The target was a response regulatory domain-containing protein from the Bacteroidota/Chlorobiota group.

Target sequence: MKKLLIVDDEKDYLNSLVVSLRKKFDITFATNYSSALGELQKGVDIALIDIRLVKNDEKNIDGLKILEWIKMNKPEISAFIMSSYTEFSYAEHALNLGAKHFFKKPIDIISLTAILQEKG

Starting Fv (heavy chain H: and light chain L:, each numbered sequentially; target residues carry no prefix): VH: QVQLQQPGAELVKPGASVKLSCKASGYTFIRFPIHWVKQRPGHGLEWIGEIWPRFDNDNYNEKIQKKATLTADKSSSTAFMQLSSLTSEDSAVYYCARLNGAVGLDVWGAGTTVTVSS VL: DILLTQSPAILSVSPGERVSFSCRASQSVDTQLHWYQQRTNGSPRLLIKYATQSVSGIPSRFSGSGSGTDFTLSINSVESEDIANYYCQQHYSHPWTFGSGTKLEIK

Nothing was measured in a lab: every structure was predicted, and every effect was judged from the computed interface.

The first mutant, H:R31D, was a poorer predicted binder than the starting design. It reversed a charge in CDR-H1, but neither sequence could be placed reliably on the target, so no contact explained the drop. The start remained the incumbent.

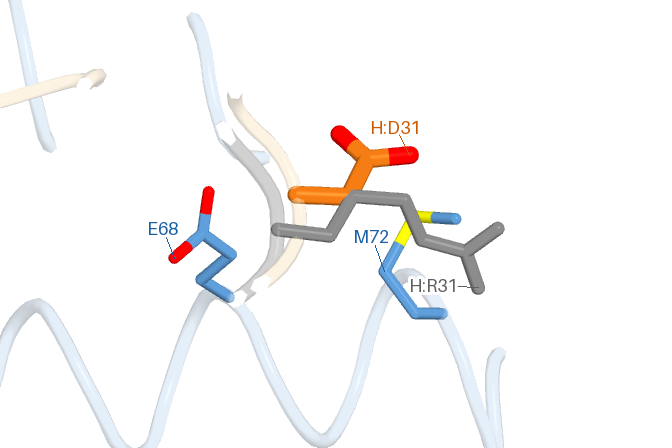
H:R31D near target Glu68 and Met72, with the old side chain gray, the new one orange and target residues blue. Only one of the repeated predictions is pictured each time, with dashes for its possible hydrogen bonds; the discussion ignores those that don't recur across predictions.

With H:G101L + L:T31N + L:Q32L, predicted affinity rose sharply and a definite pose appeared. In CDR-H3, H:Leu101 lay against helical Glu68, Trp69 and Met72, and its backbone hydrogen-bonded to Asn73. In CDR-L1, L:Asn31 hydrogen-bonded to Gln41 and L:Leu32 met Leu37. The leucines plausibly supplied nonpolar surface that glycine and glutamine lacked, though no single mutation could be credited. This mutant became the incumbent.

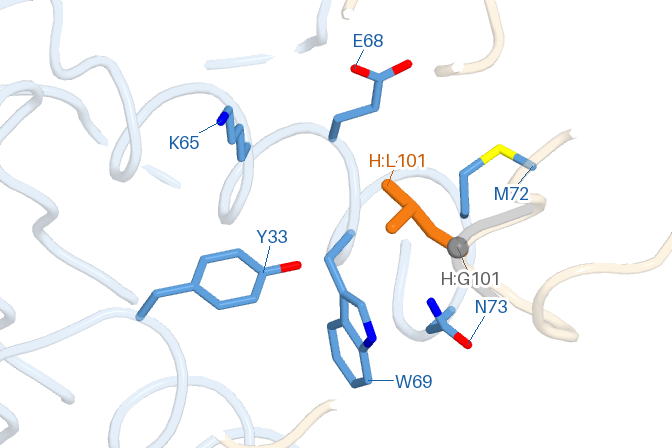
H:G101L beside target Lys65, Glu68, Trp69, Met72 and Asn73, with the old binder laid onto the new pose.

L:L32W was predicted to weaken binding greatly. The leucine had rested on Leu37, and with tryptophan the model no longer settled on a pose. The indole was probably too bulky for that spot on the helix.

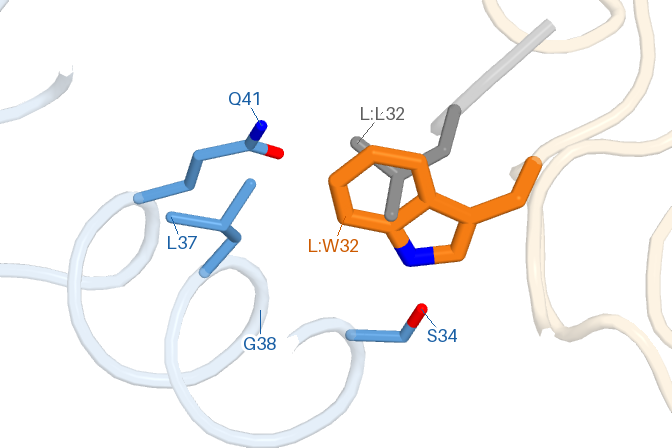
L:L32W beside target Ser34, Leu37, Gly38 and Gln41.

H:F55W was also expected to be a much weaker binder. In CDR-H2, H:Phe55 had filled a largely hydrophobic patch of Ile61, Leu64, His93 and Leu97. Tryptophan left the placement uncertain, suggesting that the patch could not accommodate a fused double ring.

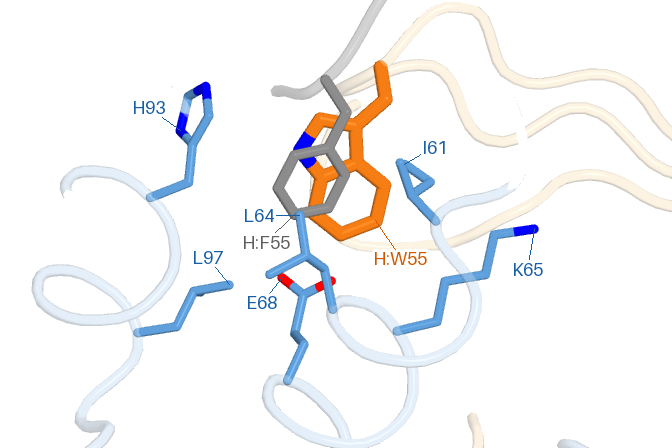
H:F55W among target Ile61, Leu64, His93 and Leu97.

The predicted effect of H:R54P + H:F55I + L:Y50W was strongly negative, with no dependable pose. The mutations removed the arginine that salt-bridged Glu68, the ring on the Ile61 patch and the CDR-L2 tyrosine that hydrogen-bonded to Trp69. Any of these losses could have mattered.

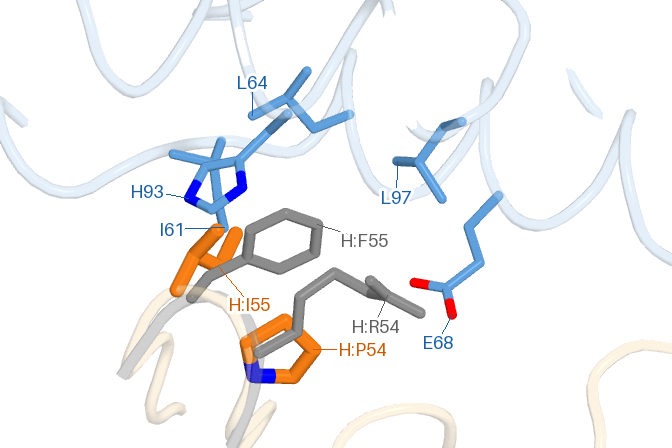
H:R54P and H:F55I near target Ile61, Leu64, Glu68, His93 and Leu97, laid onto the earlier pose.

Predicted affinity fell steeply with H:A102G. The alanine methyl had touched Met72, and without it the complex became ill-defined. Glycine may have both removed that contact and loosened CDR-H3.

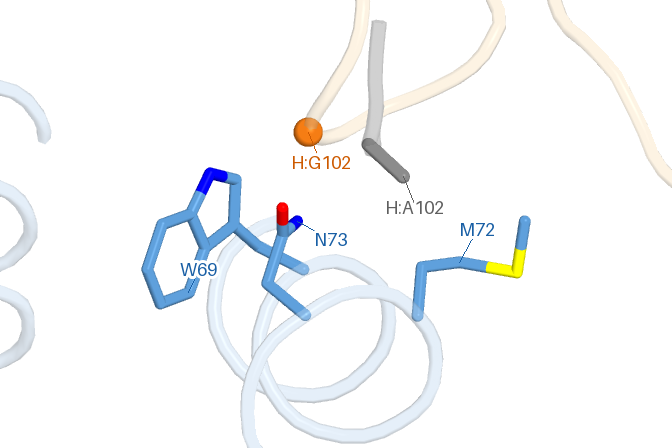
H:A102G near target Trp69, Met72 and Asn73, laid onto the earlier pose.

H:N57V + L:L32F + L:P95R made a far poorer predicted binder, with no settled placement. H:Asn57 had touched Ile61 and hydrogen-bonded to Lys65 and the backbone of loop residue Lys59, bonds that a valine side chain could not make. Phenylalanine put a ring where leucine had met Leu37, while L:Pro95 had had no lasting target contact. The separate effects were unresolved.

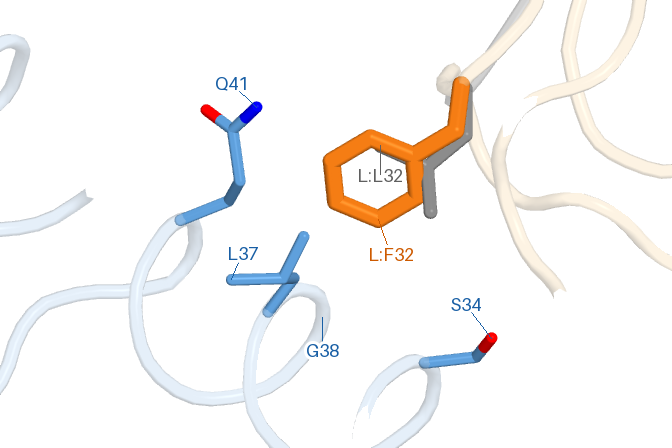
L:L32F beside target Ser34, Leu37, Gly38 and Gln41.

H:E50Y + H:F55S + H:N100F was predicted to weaken binding severely, and the pose became unreliable. Tyrosine gave up the charge that had paired with Lys65, and serine was too small and polar to cover the Ile61 patch. H:Asn100 had only grazed Met72, so the first two mutations seemed the likelier causes, though neither was isolated.

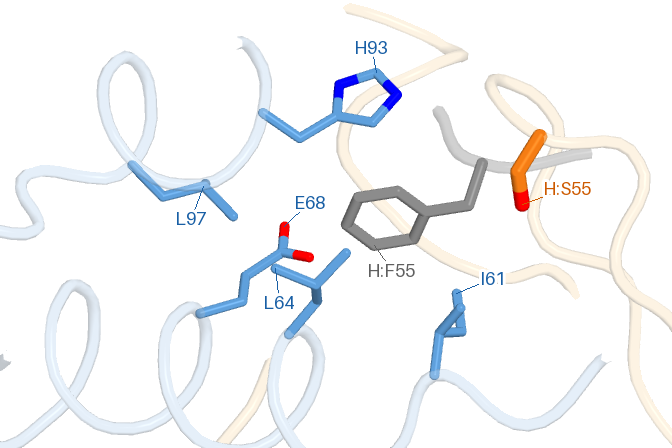
H:F55S near target Ile61, Leu64, His93 and Leu97, laid onto the earlier pose.

For L:L32R, the predicted effect was large and negative. A long, charged side chain replaced the leucine against Leu37, and no clear pose survived. As with tryptophan, this suggested a preference for a compact nonpolar residue.

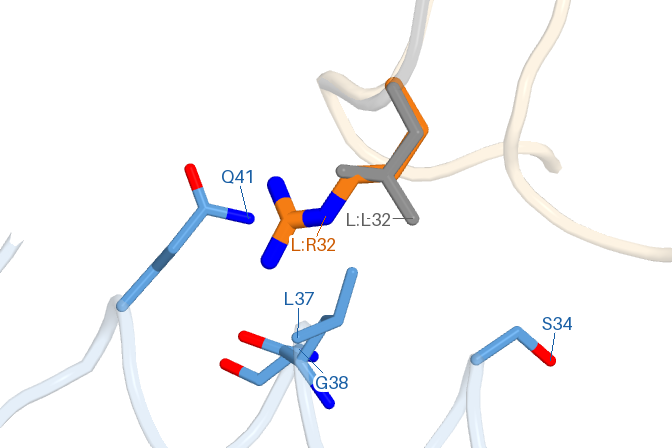
L:L32R near target Ser34, Leu37, Gly38 and Gln41, laid onto the earlier pose.

L:Y92D was expected to be a far weaker binder. This CDR-L3 tyrosine had leaned on Ser34 and made a backbone hydrogen bond to it, whereas the mutant could not be placed with confidence. Aspartate retained the backbone atoms, so the lost ring or added charge was probably responsible.

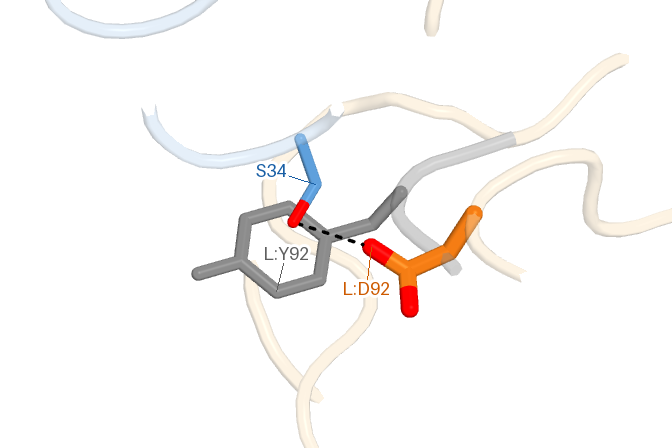
L:Y92D beside target Ser34.

With H:L101F + H:A102F + L:N31A, predicted affinity dropped heavily and the pose was left in doubt. Two rings replaced the smaller side chains around Trp69 and Met72, possibly crowding the helix, while alanine removed the amide that had bonded to Gln41. These explanations could not be separated.

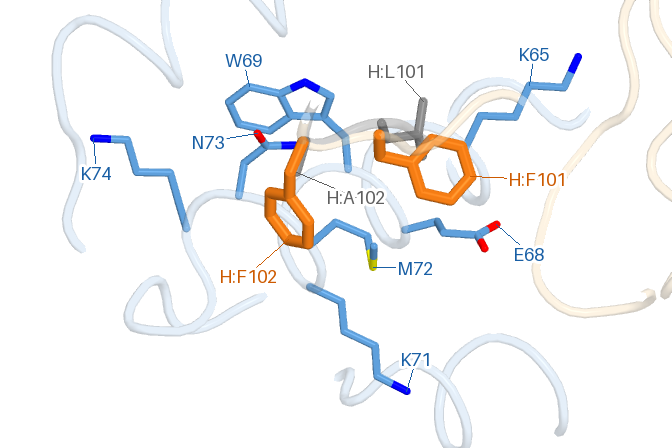
H:L101F and H:A102F near target Glu68, Trp69, Met72 and Asn73, laid onto the earlier pose.

H:P53I was predicted to strengthen binding greatly and became the incumbent. Neither proline nor isoleucine touched the target consistently, and the backbone hydrogen bond from L:Tyr92 to Ser34 disappeared, so the contacts did not explain the gain. Replacing proline may have let CDR-H2 seat its neighboring residues better.

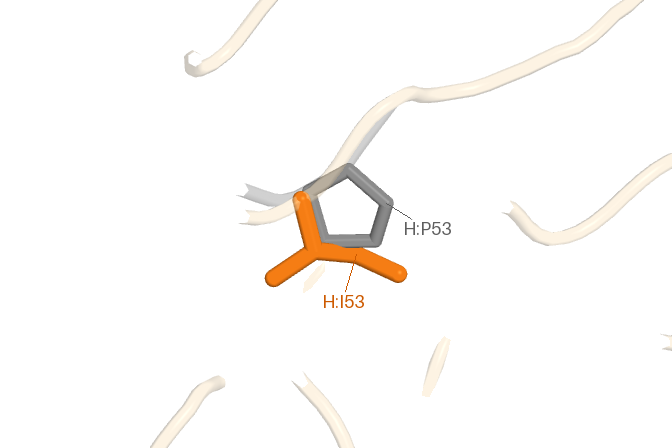
H:P53I, with no target residue close enough to be drawn.

L:L32I was a poorer predicted binder. In the new incumbent, leucine reached both Ser34 and Leu37, but isoleucine kept only Leu37. Elsewhere, H:Phe32 lost Met72 and H:Asn57 gained a hydrogen bond to Lys65. Since the two isomers differ in branching, shape appeared to matter as well as hydrophobicity.

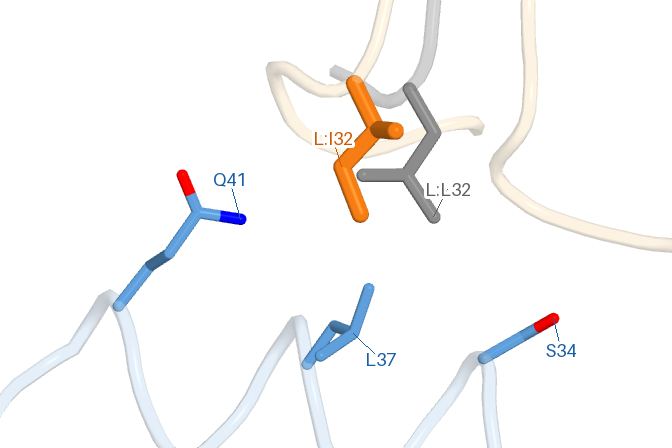
L:L32I beside target Ser34, Leu37 and Gln41.

The predicted effect of H:L101H was strongly negative. Histidine still lay against Glu68 and Trp69 and added a hydrogen bond to Glu68, but it lost the Met72 contact and the backbone bond to Asn73. The new polar interaction apparently could not make up for leucine's fit.

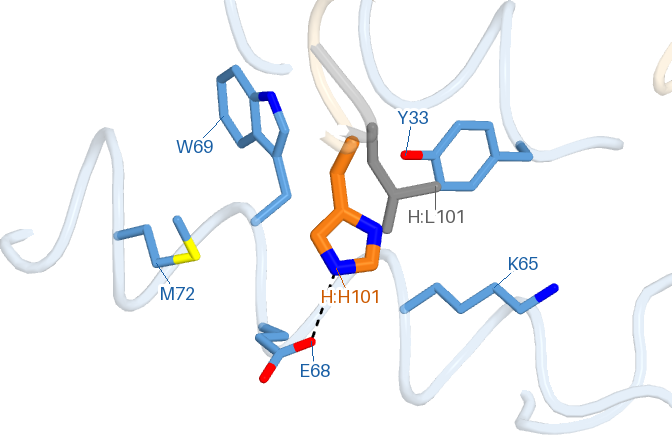
H:L101H beside target Glu68, Trp69 and Met72, with the old binder laid onto the new pose.

L:N31H lowered predicted affinity by a wide margin. Asparagine had hydrogen-bonded to Gln41, whereas histidine found no steady partner. The salt bridge between H:Asp58 and Lys59 also vanished, hinting that the disturbance spread across the interface.

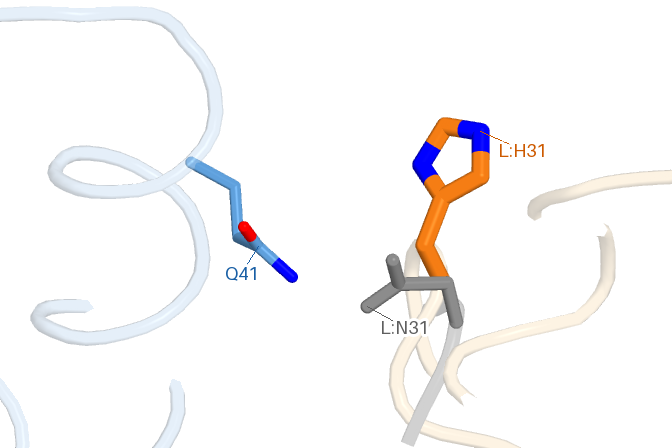
L:N31H beside target Gln41.

H:W52E + H:R54V + L:Y92T was expected to be a much weaker binder, and it adopted a different pose. H:Trp52 had lain against Lys65, but glutamate met Ile61 instead. Valine touched His93, without arginine's Glu68 salt bridge or Leu97 contact, and threonine lost the tyrosine's contact with Ser34. Shortening three large side chains together probably removed too much of what held the original orientation.

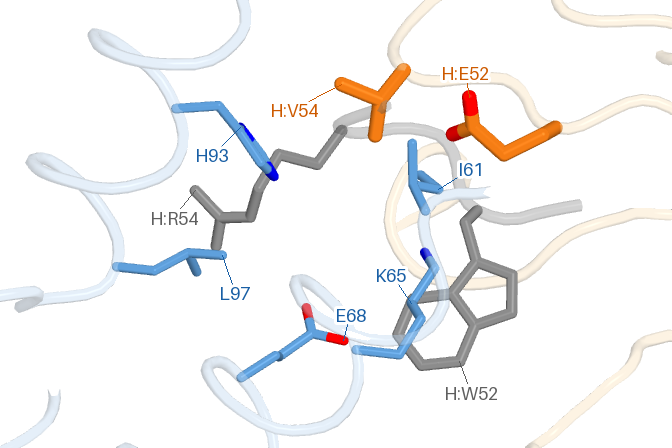
H:W52E and H:R54V near target Ile61, Lys65, Glu68, His93 and Leu97.

Predicted affinity rose with H:F55Y, which became the incumbent. Tyrosine kept Ile61, Leu64 and His93, gave up Leu97, and both touched and hydrogen-bonded to Glu68. H:Trp52 also reached Glu68, H:Arg54 shifted from Leu97 to His93, and L:His91 gained a hydrogen bond to Tyr33, while H:Leu101 lost Met72. Unlike tryptophan, tyrosine preserved the single ring, and its hydroxyl seemed to suit the patch's acidic rim.

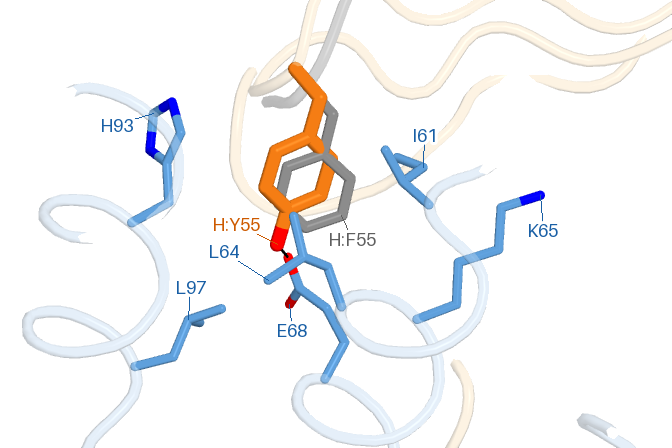
H:F55Y among target Ile61, Leu64, Glu68, His93 and Leu97.

That mutant was the best overall, carrying H:P53I + H:F55Y + H:G101L + L:T31N + L:Q32L. It had a confidently modelled interface and was a far better predicted binder than the start.

Final sequence: VH: QVQLQQPGAELVKPGASVKLSCKASGYTFIRFPIHWVKQRPGHGLEWIGEIWIRYDNDNYNEKIQKKATLTADKSSSTAFMQLSSLTSEDSAVYYCARLNLAVGLDVWGAGTTVTVSS VL: DILLTQSPAILSVSPGERVSFSCRASQSVDNLLHWYQQRTNGSPRLLIKYATQSVSGIPSRFSGSGSGTDFTLSINSVESEDIANYYCQQHYSHPWTFGSGTKLEIK

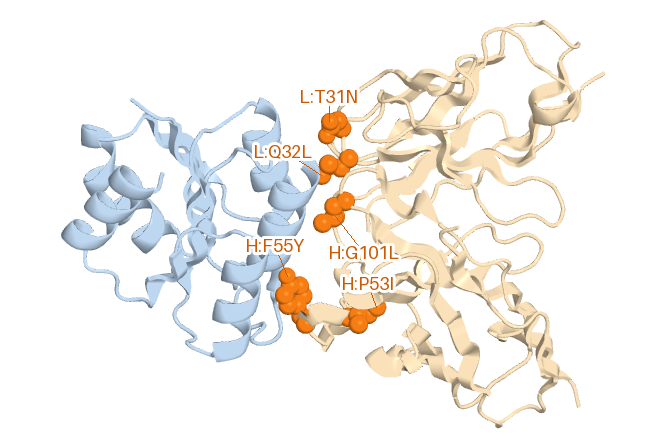
The final complex, with the target pale blue, the binder pale orange and side chains that differ from the start as orange spheres.

Against this mostly helical site, the predictions favored a single aromatic ring at H:55, best as tyrosine, covering Ile61, Leu64 and His93 while bonding to Glu68. They also favored isoleucine over proline at H:53, although it made no steady contact. Around that ring, H:Glu50, H:Arg54 and H:Asp58 complemented the charges of Lys65, Glu68 and Lys59, supported by H:Trp52 and H:Asn57. None of these surrounding residues was tested alone.

Elsewhere, the predictions favored modest nonpolar side chains: H:Leu101 against Glu68 and Trp69, H:Ala102 beside H:Phe32 on Met72, and L:Leu32 on Ser34 and Leu37. L:Asn31 supplied an amide for Gln41 and L:Tyr92 a ring for Ser34, while L:Tyr50 and L:His91 hydrogen-bonded to Trp69 and Tyr33. The predictions argued against tryptophan at H:55, extra bulk, charge or beta-branching at L:32, histidine at H:101 or L:31, glycine at H:102 and aspartate at L:92.